# Side-chain replacements in a minibinder against a YdhG-like protein

A phenylalanine on a strand of the target, a bacterial YdhG-like domain-containing protein, lay beneath the first helix of a 79-residue minibinder. Other aromatic rings flanked it, with lysines and polar loops farther out.

Target sequence: MNVREQIKEYIATQAEPKRSDMHELHRIILELMPATKLWFLDGKDETGRTVSNPNIGYGSQTLKYAGGKTREFYQIGISANTSGISVYIFGIEDKKYLAETYKKELGKASVTGYCIKFKALKDINVDVLQAAMRDGITQTSI

Starting binder sequence: QADADGFTADEYDDLGDGVEAFLIANGLSEMPAGFPGSRADFEEFAALLRRFRARDPEAPRELLRFLRRHPSVRAYLLQ

Computed backbone of the complex, before any changes:
Amino acid sequence: MNVREQIKEYIATQAEPKRSDMHELHRIILELMPATKLWFLDGKDETGRTVSNPNIGYGSQTLKYAGGKTREFYQIGISANTSGISVYIFGIEDKKYLAETYKKELGKASVTGYCIKFKALKDINVDVLQAAMRDGITQTSI
Amino acid sequence: QADADGFTADEYDDLGDGVEAFLIANGLSEMPAGFPGSRADFEEFAALLRRFRARDPEAPRELLRFLRRHPSVRAYLLQ
């Protein structure tokens, strides 16, 4: 099964309103990042045990680790969970940046490091979320 | 309402979000380049995250205790 089919099935399994909200987020992110690399992470470790929620990823960047090691990873991610939807904006050097810049204007959302979390799209200012994602894409693109 | 160590439900929720984001990006085998602690601090942190991921019922509270002792790591994970 290819990544596009995995994403479609993942969104289709969500209950409303998460299904519609995830579908809309997917559409929004594809407009921000046309022809970008798509990822689907099933949240399982090498033994097949579920260790995180599944997540959809967009774009590509290089993450750095101790000892000079690196890994390719996505720039923007979205995930459905029990309490709502998480949007991940990874790779910004200053971990406080998202909260300091966007939290006041986002609406009913929490910002924890690189994670913006909210119950439903109707609870937040989607224009501000788009600005945060665009800013993160700009900061992490070559 | 705070628990016996003074940790609130919101703190446990934030911990869960921060841990999930960390695990998605880094896993547990590699210390991130910007981790604000010693190798020993990271090893203690990673051991607690393994227990958290294994759903040890004591791991969330022990993680919050660790973060109280290591405010730079707390900021790194939750801010």
């Amino acid at each position: 099964m290819n990544v596009r089919e995995q994403i479609k099935e993942y969104i289709a399994t969500q209950a409303e309103p998460k299904r519609s909200d995830m579908h809309e987020l997917h559409r929004i992110i594809l407009e921000l990042m046309p022809a970008t690399k798509l990822w689907f992470l099933d949240g399982k470790d090498e033994t097949g045990r579920t260790v995180s929620n599944p997540n959809i990823g967009y774009g590509s960047q290089t993450l750095k680790y101790a000892g000079g090691k690196t890994r390719e990873f996505y720039q923007i991610g979205i995930s459905a969970n029990t309490s709502g939807i998480s949007v991940y904006i990874f790779g910004i050097e200053d971990k406080k940046y998202l909260a300091e810049t966007y939290k006041k204007e986002l609406g009913k959302a929490s910002v924890t490091g690189y994670c913006i979390k909210f119950k439903a799209l109707k609870d937040i200012n989607v224009d501000v979320l788009q600005a945060a994602m665009r800013d993160g894409i700009t900061q992490t693109s070559i | 309402q705070a628990d016996a160590d003074g940790f609130t439900a919101d703190e446990y929720d934030d911990l869960g979000d921060g841990v999930e984001a960390f695990l998605i990006a880094n896993g547990l085998s590699e210390m991130p380049a910007g981790f604000p602690g010693s190798r020993a601090d990271f090893e203690e942190f990673a051991a607690l995250l393994r227990r958290f991921r294994a759903r040890d019922p004591e791991a969330p509270r022990e993680l919050l205790r660790f973060l109280r002792r290591h405010p730079s790591v707390r900021a790194y994970l939750l801010q």

All structures and outcomes here were computed by a predictive model, and none was measured. Each variant was made from the best design so far, the incumbent, and compared with it.

## D14E/I24V

Both replacements fell in the binder's first helix, where D14 grazed target T112 and I24 rested on target F73, Y88 and F90. The variant came out behind in the prediction. E14 still only brushed T112, while V24 no longer reached Y88. The shorter valine was the likelier cause, although neither replacement was tested alone.

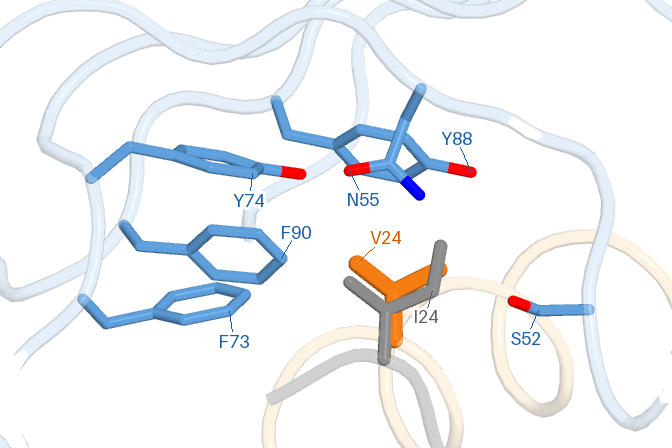
I24V beside target F73, Y88 and F90, with the old side chain in gray, the new one in orange and target residues in blue. Each close-up shows one of several predicted models, with close polar atoms joined by dashes; a bond that most other predictions lack is treated as absent in the text.

## N26H

Binder N26, in the loop after the first helix, leaned against target Y65. Histidine here was predicted to be beneficial, and N26H was carried forward. H26 kept that packing and added a hydrogen bond to Y65, while binder A25 gained contact with target F73. A ring that can also hydrogen-bond probably suited the tyrosine well.

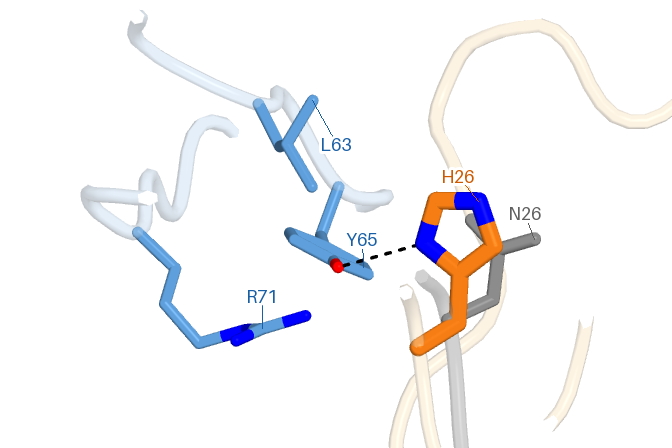
N26H with target L63, Y65 and R71.

## I24Q

In the new incumbent, I24 touched target N55, F73, Y88 and F90. With glutamine in its place, computed binding fell steeply. The binder could not be placed reliably, so no new contacts could be read. Burying a polar amide among aromatic rings was presumably costly.

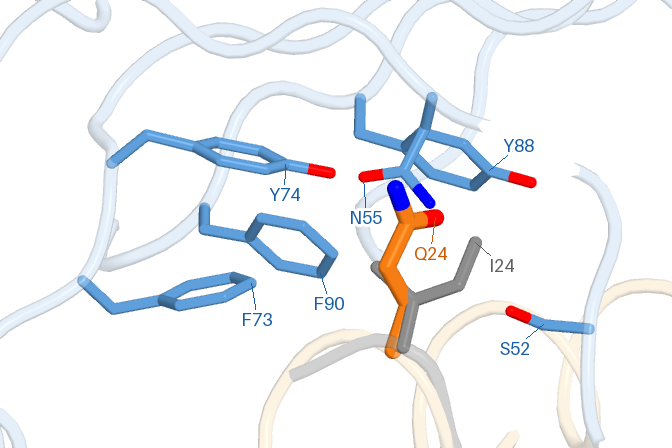
I24Q laid onto the earlier design's pose, near target N55, F73, Y88 and F90.

## A21H/H26V

This variant changed binder A21, which faced target Y88 and F90 from the first helix, and H26, the hydrogen-bonding partner of target Y65. It was predicted to bind far worse and gave no trustworthy pose. Histidine may have crowded the aromatic surface, and a valine side chain cannot hydrogen-bond, but the two effects could not be separated.

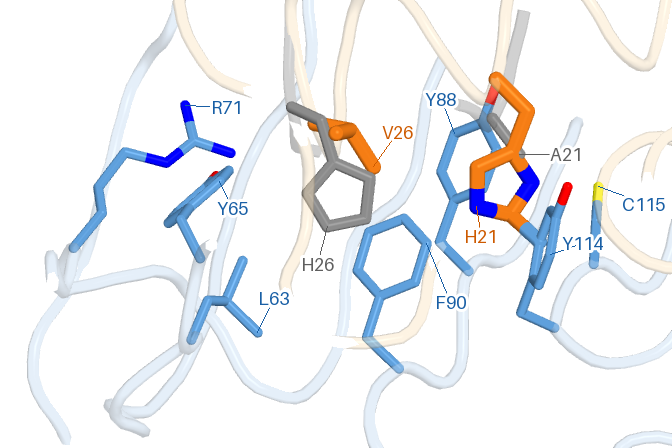
A21H/H26V with target Y65, R71, Y88 and F90.

## R53L

From the binder's second helix, R53 lay against V51 in a target loop. Leucine was predicted to be neutral, so the incumbent stayed. L53 also touched V51, suggesting that a nonpolar surface sufficed there. Hydrogen bonds appeared from binder D14 to target T112 and between the backbones of binder L78 and target G113, without a net benefit.

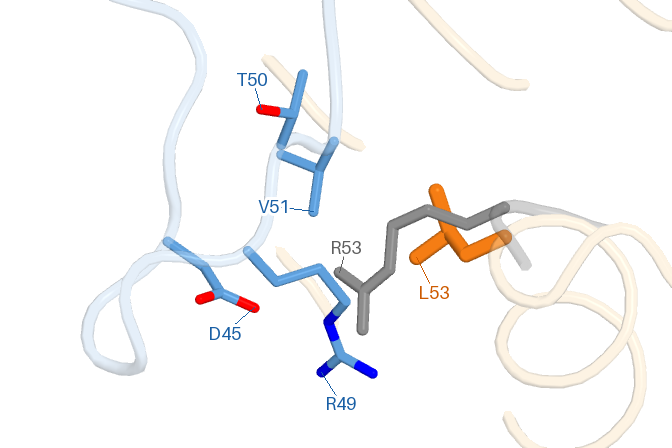
R53L near target D45, R49, T50 and V51.

## E20S

E20, on the binder's first helix, packed against target S52 and hydrogen-bonded to both the backbone and side chain of target N53. Serine put the variant far behind in the prediction. S20 merely skimmed target Y88, and binder L78 lost its contact with target T112. Serine was probably too short to reach the loop that glutamate had held.

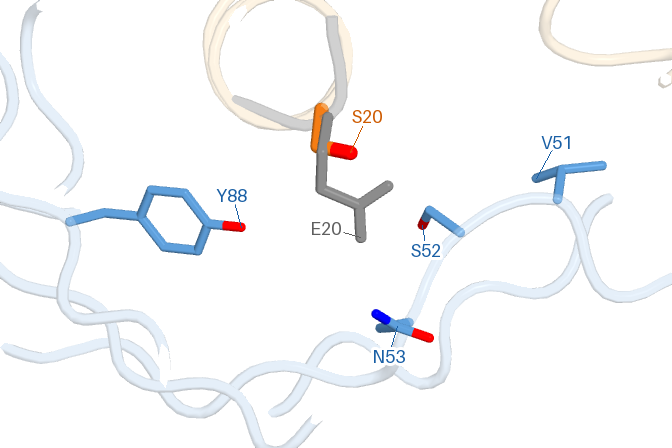
E20S with target S52, N53 and Y88.

## A21E

Glutamate replaced binder A21, whose methyl group sat on target Y88 and F90. Computed binding dropped sharply. E21 kept both contacts and reached target Y114, hydrogen-bonding to its backbone, while binder L78 came away from target T112. The cost of fitting a larger, charged group against aromatic rings likely outweighed the added contacts.

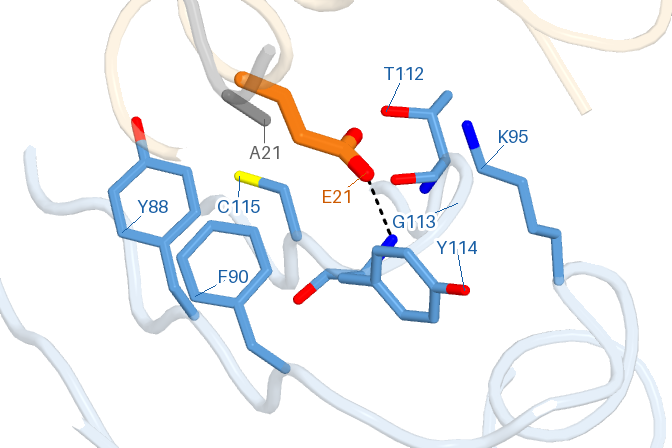
A21E among target Y88, F90, T112 and Y114.

## A75S

A75, in the binder's fourth helix, had no lasting contact with the target. Serine left the prediction essentially unchanged and was not kept. S75 only brushed target K95 and K96, apparently too lightly for its hydroxyl to matter.

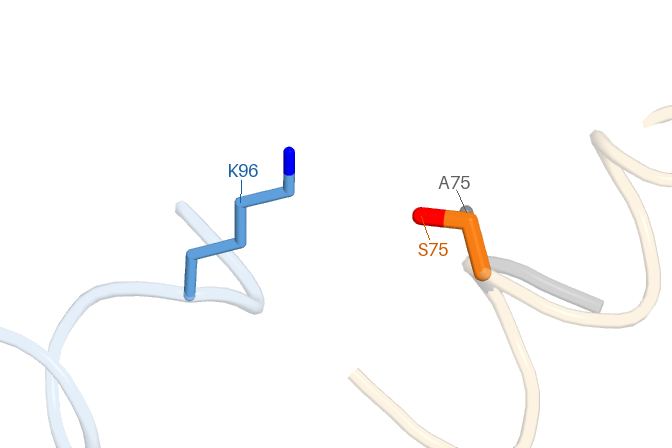
A75S near target K96.

## E20N

Asparagine took the place of binder E20, the partner of target S52 and N53. The replacement was predicted to be strongly deleterious. N20 held no persistent contact with the target. As with serine, polarity alone seemed insufficient: this loop probably required glutamate's length, its charge or both.

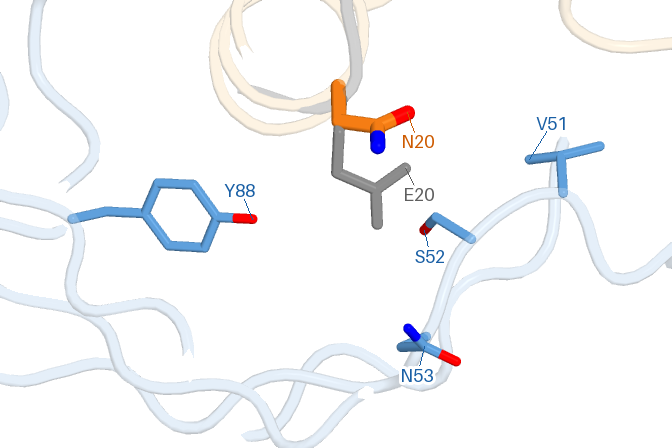
E20N with target V51, S52, N53 and Y88.

## A33E

In the binder's loop, A33 formed a backbone-to-backbone hydrogen bond with target K64 and lay against K64 and Y65. The glutamate variant came out level in the prediction, leaving the incumbent in place. E33 made the same contacts, with no salt bridge to the lysine. An interaction made through the backbone could plausibly tolerate this side chain without profiting from it.

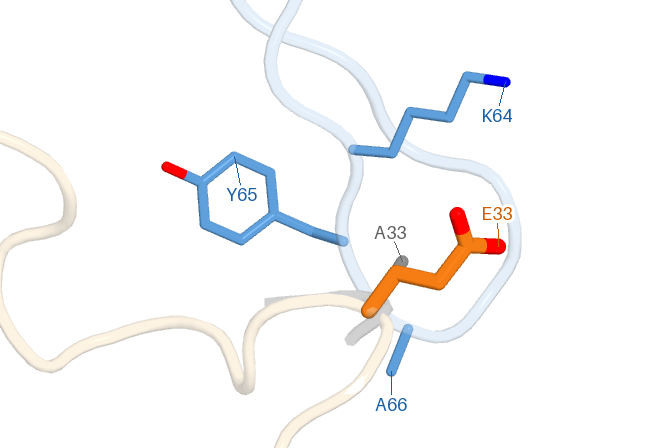
A33E alongside target K64, Y65 and A66.

## D17W

On the binder's first helix, D17 touched target K117 and formed a salt bridge with it. Tryptophan sent computed binding far down. W17 still lay against the lysine, but the charge pair was gone, as was the contact between binder L78 and target T112. Bulk appeared to be a poor substitute for a negative charge.

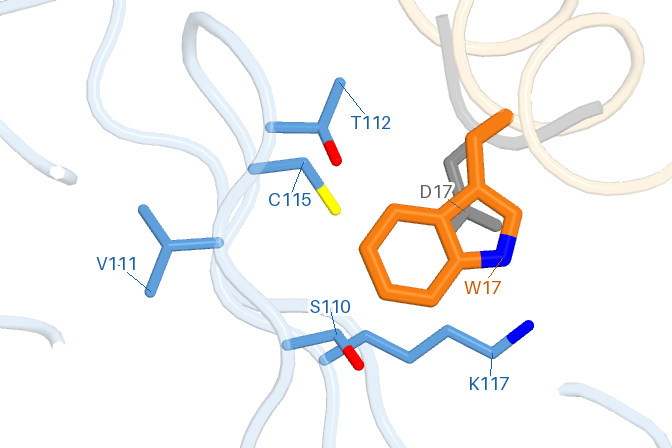
D17W with target S110, T112 and K117.

## H26I/L78S

Binder H26 packed and hydrogen-bonded against target Y65, and L78, in the binder's fourth helix, rested on target T112. With both replaced, the design was predicted to bind much worse. No dependable arrangement of the complex emerged. Losing the histidine's hydrogen bond, the leucine's nonpolar surface or both could have been responsible.

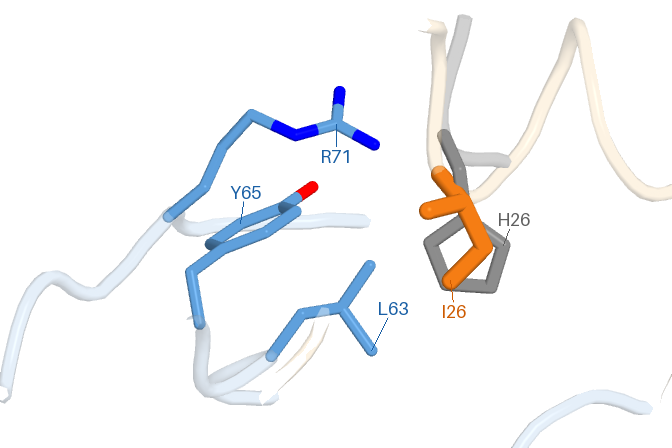
H26I near target L63, Y65 and R71.

## G27P

G27 followed H26 in the binder's loop and made no consistent target contact. Computed binding went up with proline, and the incumbent now carried N26H/G27P. P27 settled against target Y65 and R71. Its ring offered a surface that glycine lacked, and its restricted backbone may also have steadied the loop.

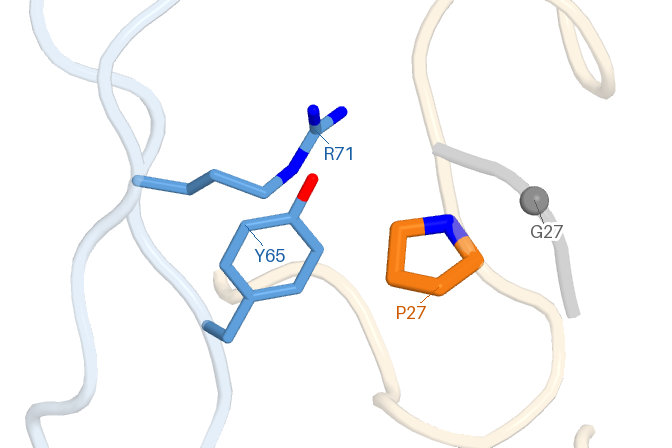
G27P with target Y65 and R71.

## A25F

At the end of the binder's first helix, A25 touched target F73 and F90, and its backbone hydrogen-bonded to target R71. The phenylalanine variant finished far behind in the prediction. F25 added target L63 and Y114 to those contacts, and binder E30 gained packing against target K69. However, binder H26 lost its hydrogen bond to target Y65, and binder I24 left target S52. The large ring probably pushed its neighbors out of position.

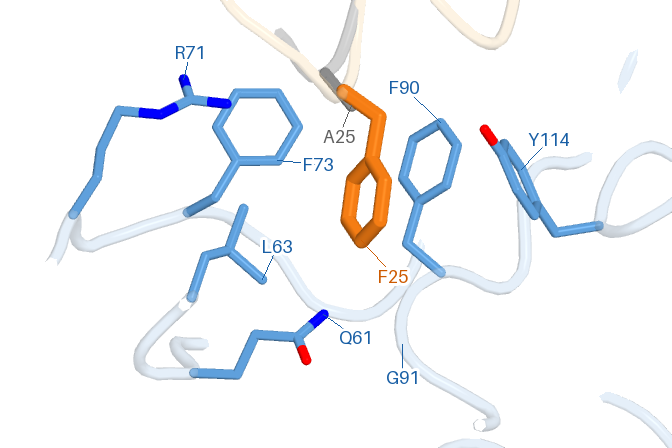
A25F among target L63, R71, F73, F90 and Y114.

## P32F/A33I

In the binder's loop, P32 lightly touched target K64, Y65 and A66, while A33 lay on K64 and Y65 and paired with the K64 backbone. Together the replacements were predicted to be highly deleterious. F32 found no stable partner, and I33 lost the backbone pairing, only grazing target A66 and G67. Contacts shifted along the first helix, and binder H26 lost its hydrogen bond to Y65. The loop had likely slipped along the target strand, though neither replacement could be blamed alone.

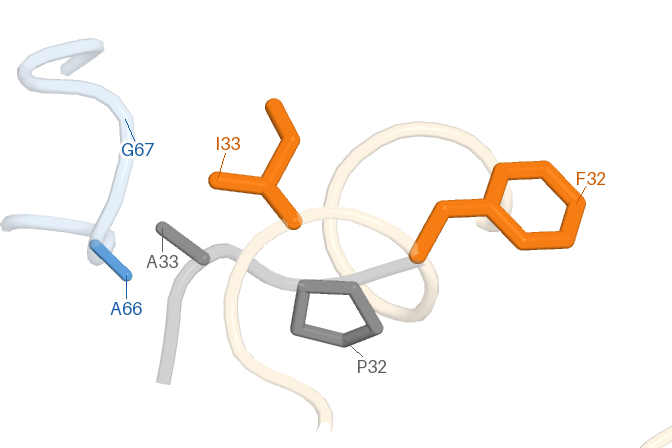
P32F/A33I near target A66 and G67, with the old binder laid onto the new pose.

## A21L

Leucine replaced binder A21 over target Y88 and F90. Predicted binding was much weaker. L21 touched target Y88 and Y114 but not F90, and binder D17, I24 and L78 lost packing against target K117, F90 and T112, respectively. Since a nonpolar residue fared poorly here, as had glutamate and the variant containing histidine, size was the likely common problem.

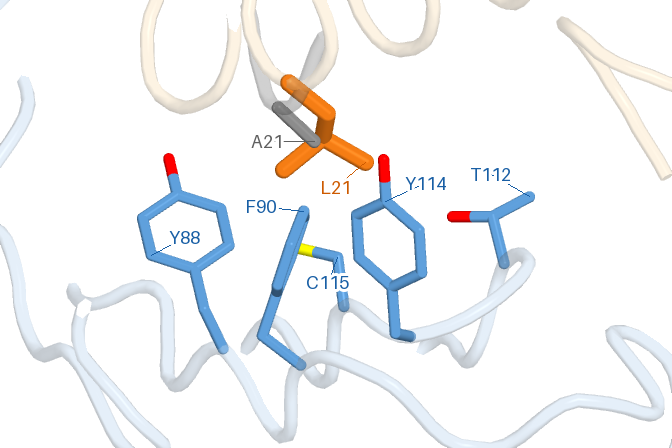
A21L with target Y88, F90, T112 and Y114.

## G34D/R53P

G34, in the binder's loop, had no regular target partner. In this incumbent, binder R53 touched target V51, formed a salt bridge with target D45 and sat near the like-charged target R49. The variant came out ahead in the prediction, and both replacements were kept.

D34 formed a salt bridge with target K95. P53 stayed on V51, now joined by binder L23, while the arginine's attraction to D45 and repulsion from R49 both disappeared. The new charge pair was a plausible source of the gain, especially as R53L had been neutral earlier, but no variant isolated either replacement.

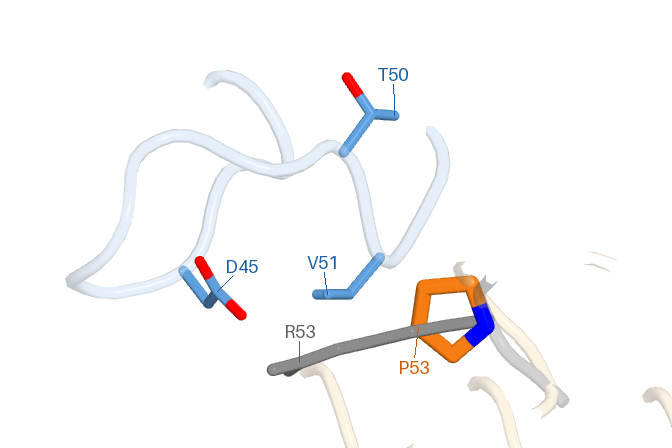
R53P near target D45, T50 and V51.

## I24Y

Binder I24 now lay among target S52, N55, F73, Y88 and F90. Tyrosine lowered computed binding by a wide margin. Y24 hydrogen-bonded to target S79 and the backbone of target N53 but gave up F73 and F90. Elsewhere, the backbone of binder A25 gained a hydrogen bond to target Y65, and binder D17 left target T112. The new polar contacts apparently could not repay the lost aromatic packing.

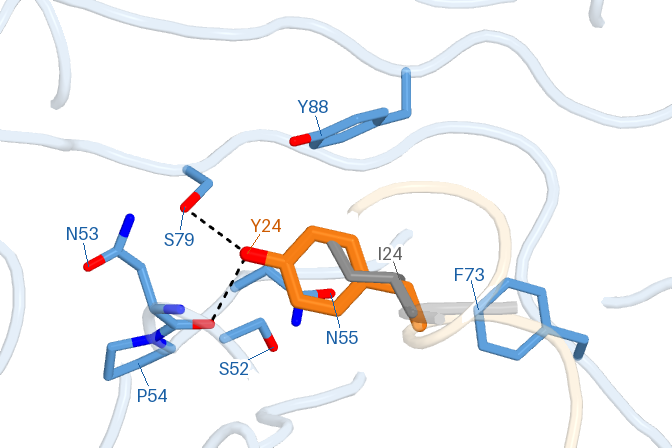
I24Y with target N53, N55, F73, S79 and Y88.

## The final design: N26H/G27P/G34D/R53P

The best design overall carried N26H/G27P/G34D/R53P. It was predicted to bind far better than the start, and its interface was modelled with confidence.

Final binder sequence: QADADGFTADEYDDLGDGVEAFLIAHPLSEMPADFPGSRADFEEFAALLRRFPARDPEAPRELLRFLRRHPSVRAYLLQ

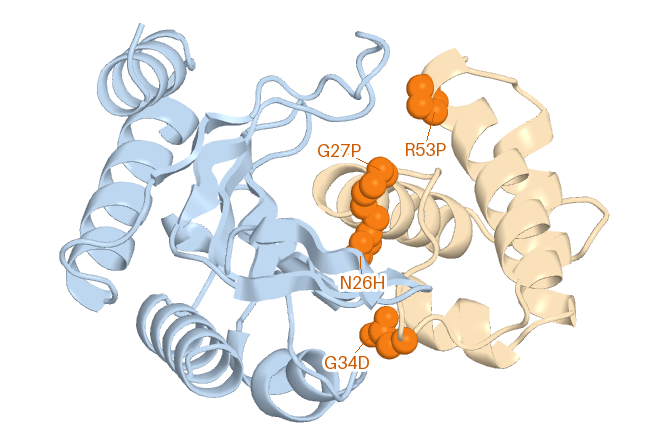
The whole final complex, with the target in pale blue, the binder in pale orange and the side chains that differ from the start as orange spheres.

## What this target wanted from a binder

The predictions favored a close nonpolar fit over target F73, Y88 and F90, with alanine at binder positions 21 and 25 and isoleucine at 24. Beside that patch they favored acidic binder residues: D17 paired with target K117, and E20 reaching target N53. Binder D34 opposite target K95 fitted the same pattern, though its benefit was seen only together with binder P53.

In the binder's loop, the predictions preferred histidine at 26 and proline at 27 against target Y65, with the backbones of binder residues 31 and 33 paired to target A66 and K64. The binder tolerated A33E, R53L and A75S without gain.

The changes to avoid, by these predictions, were larger residues at binder positions 21 and 25, smaller or more polar ones at 24, shorter neutral ones at 20, a bulky uncharged one at 17, and loop replacements that broke the backbone pairing. New contacts were no assurance of better computed binding when they came at the expense of existing ones.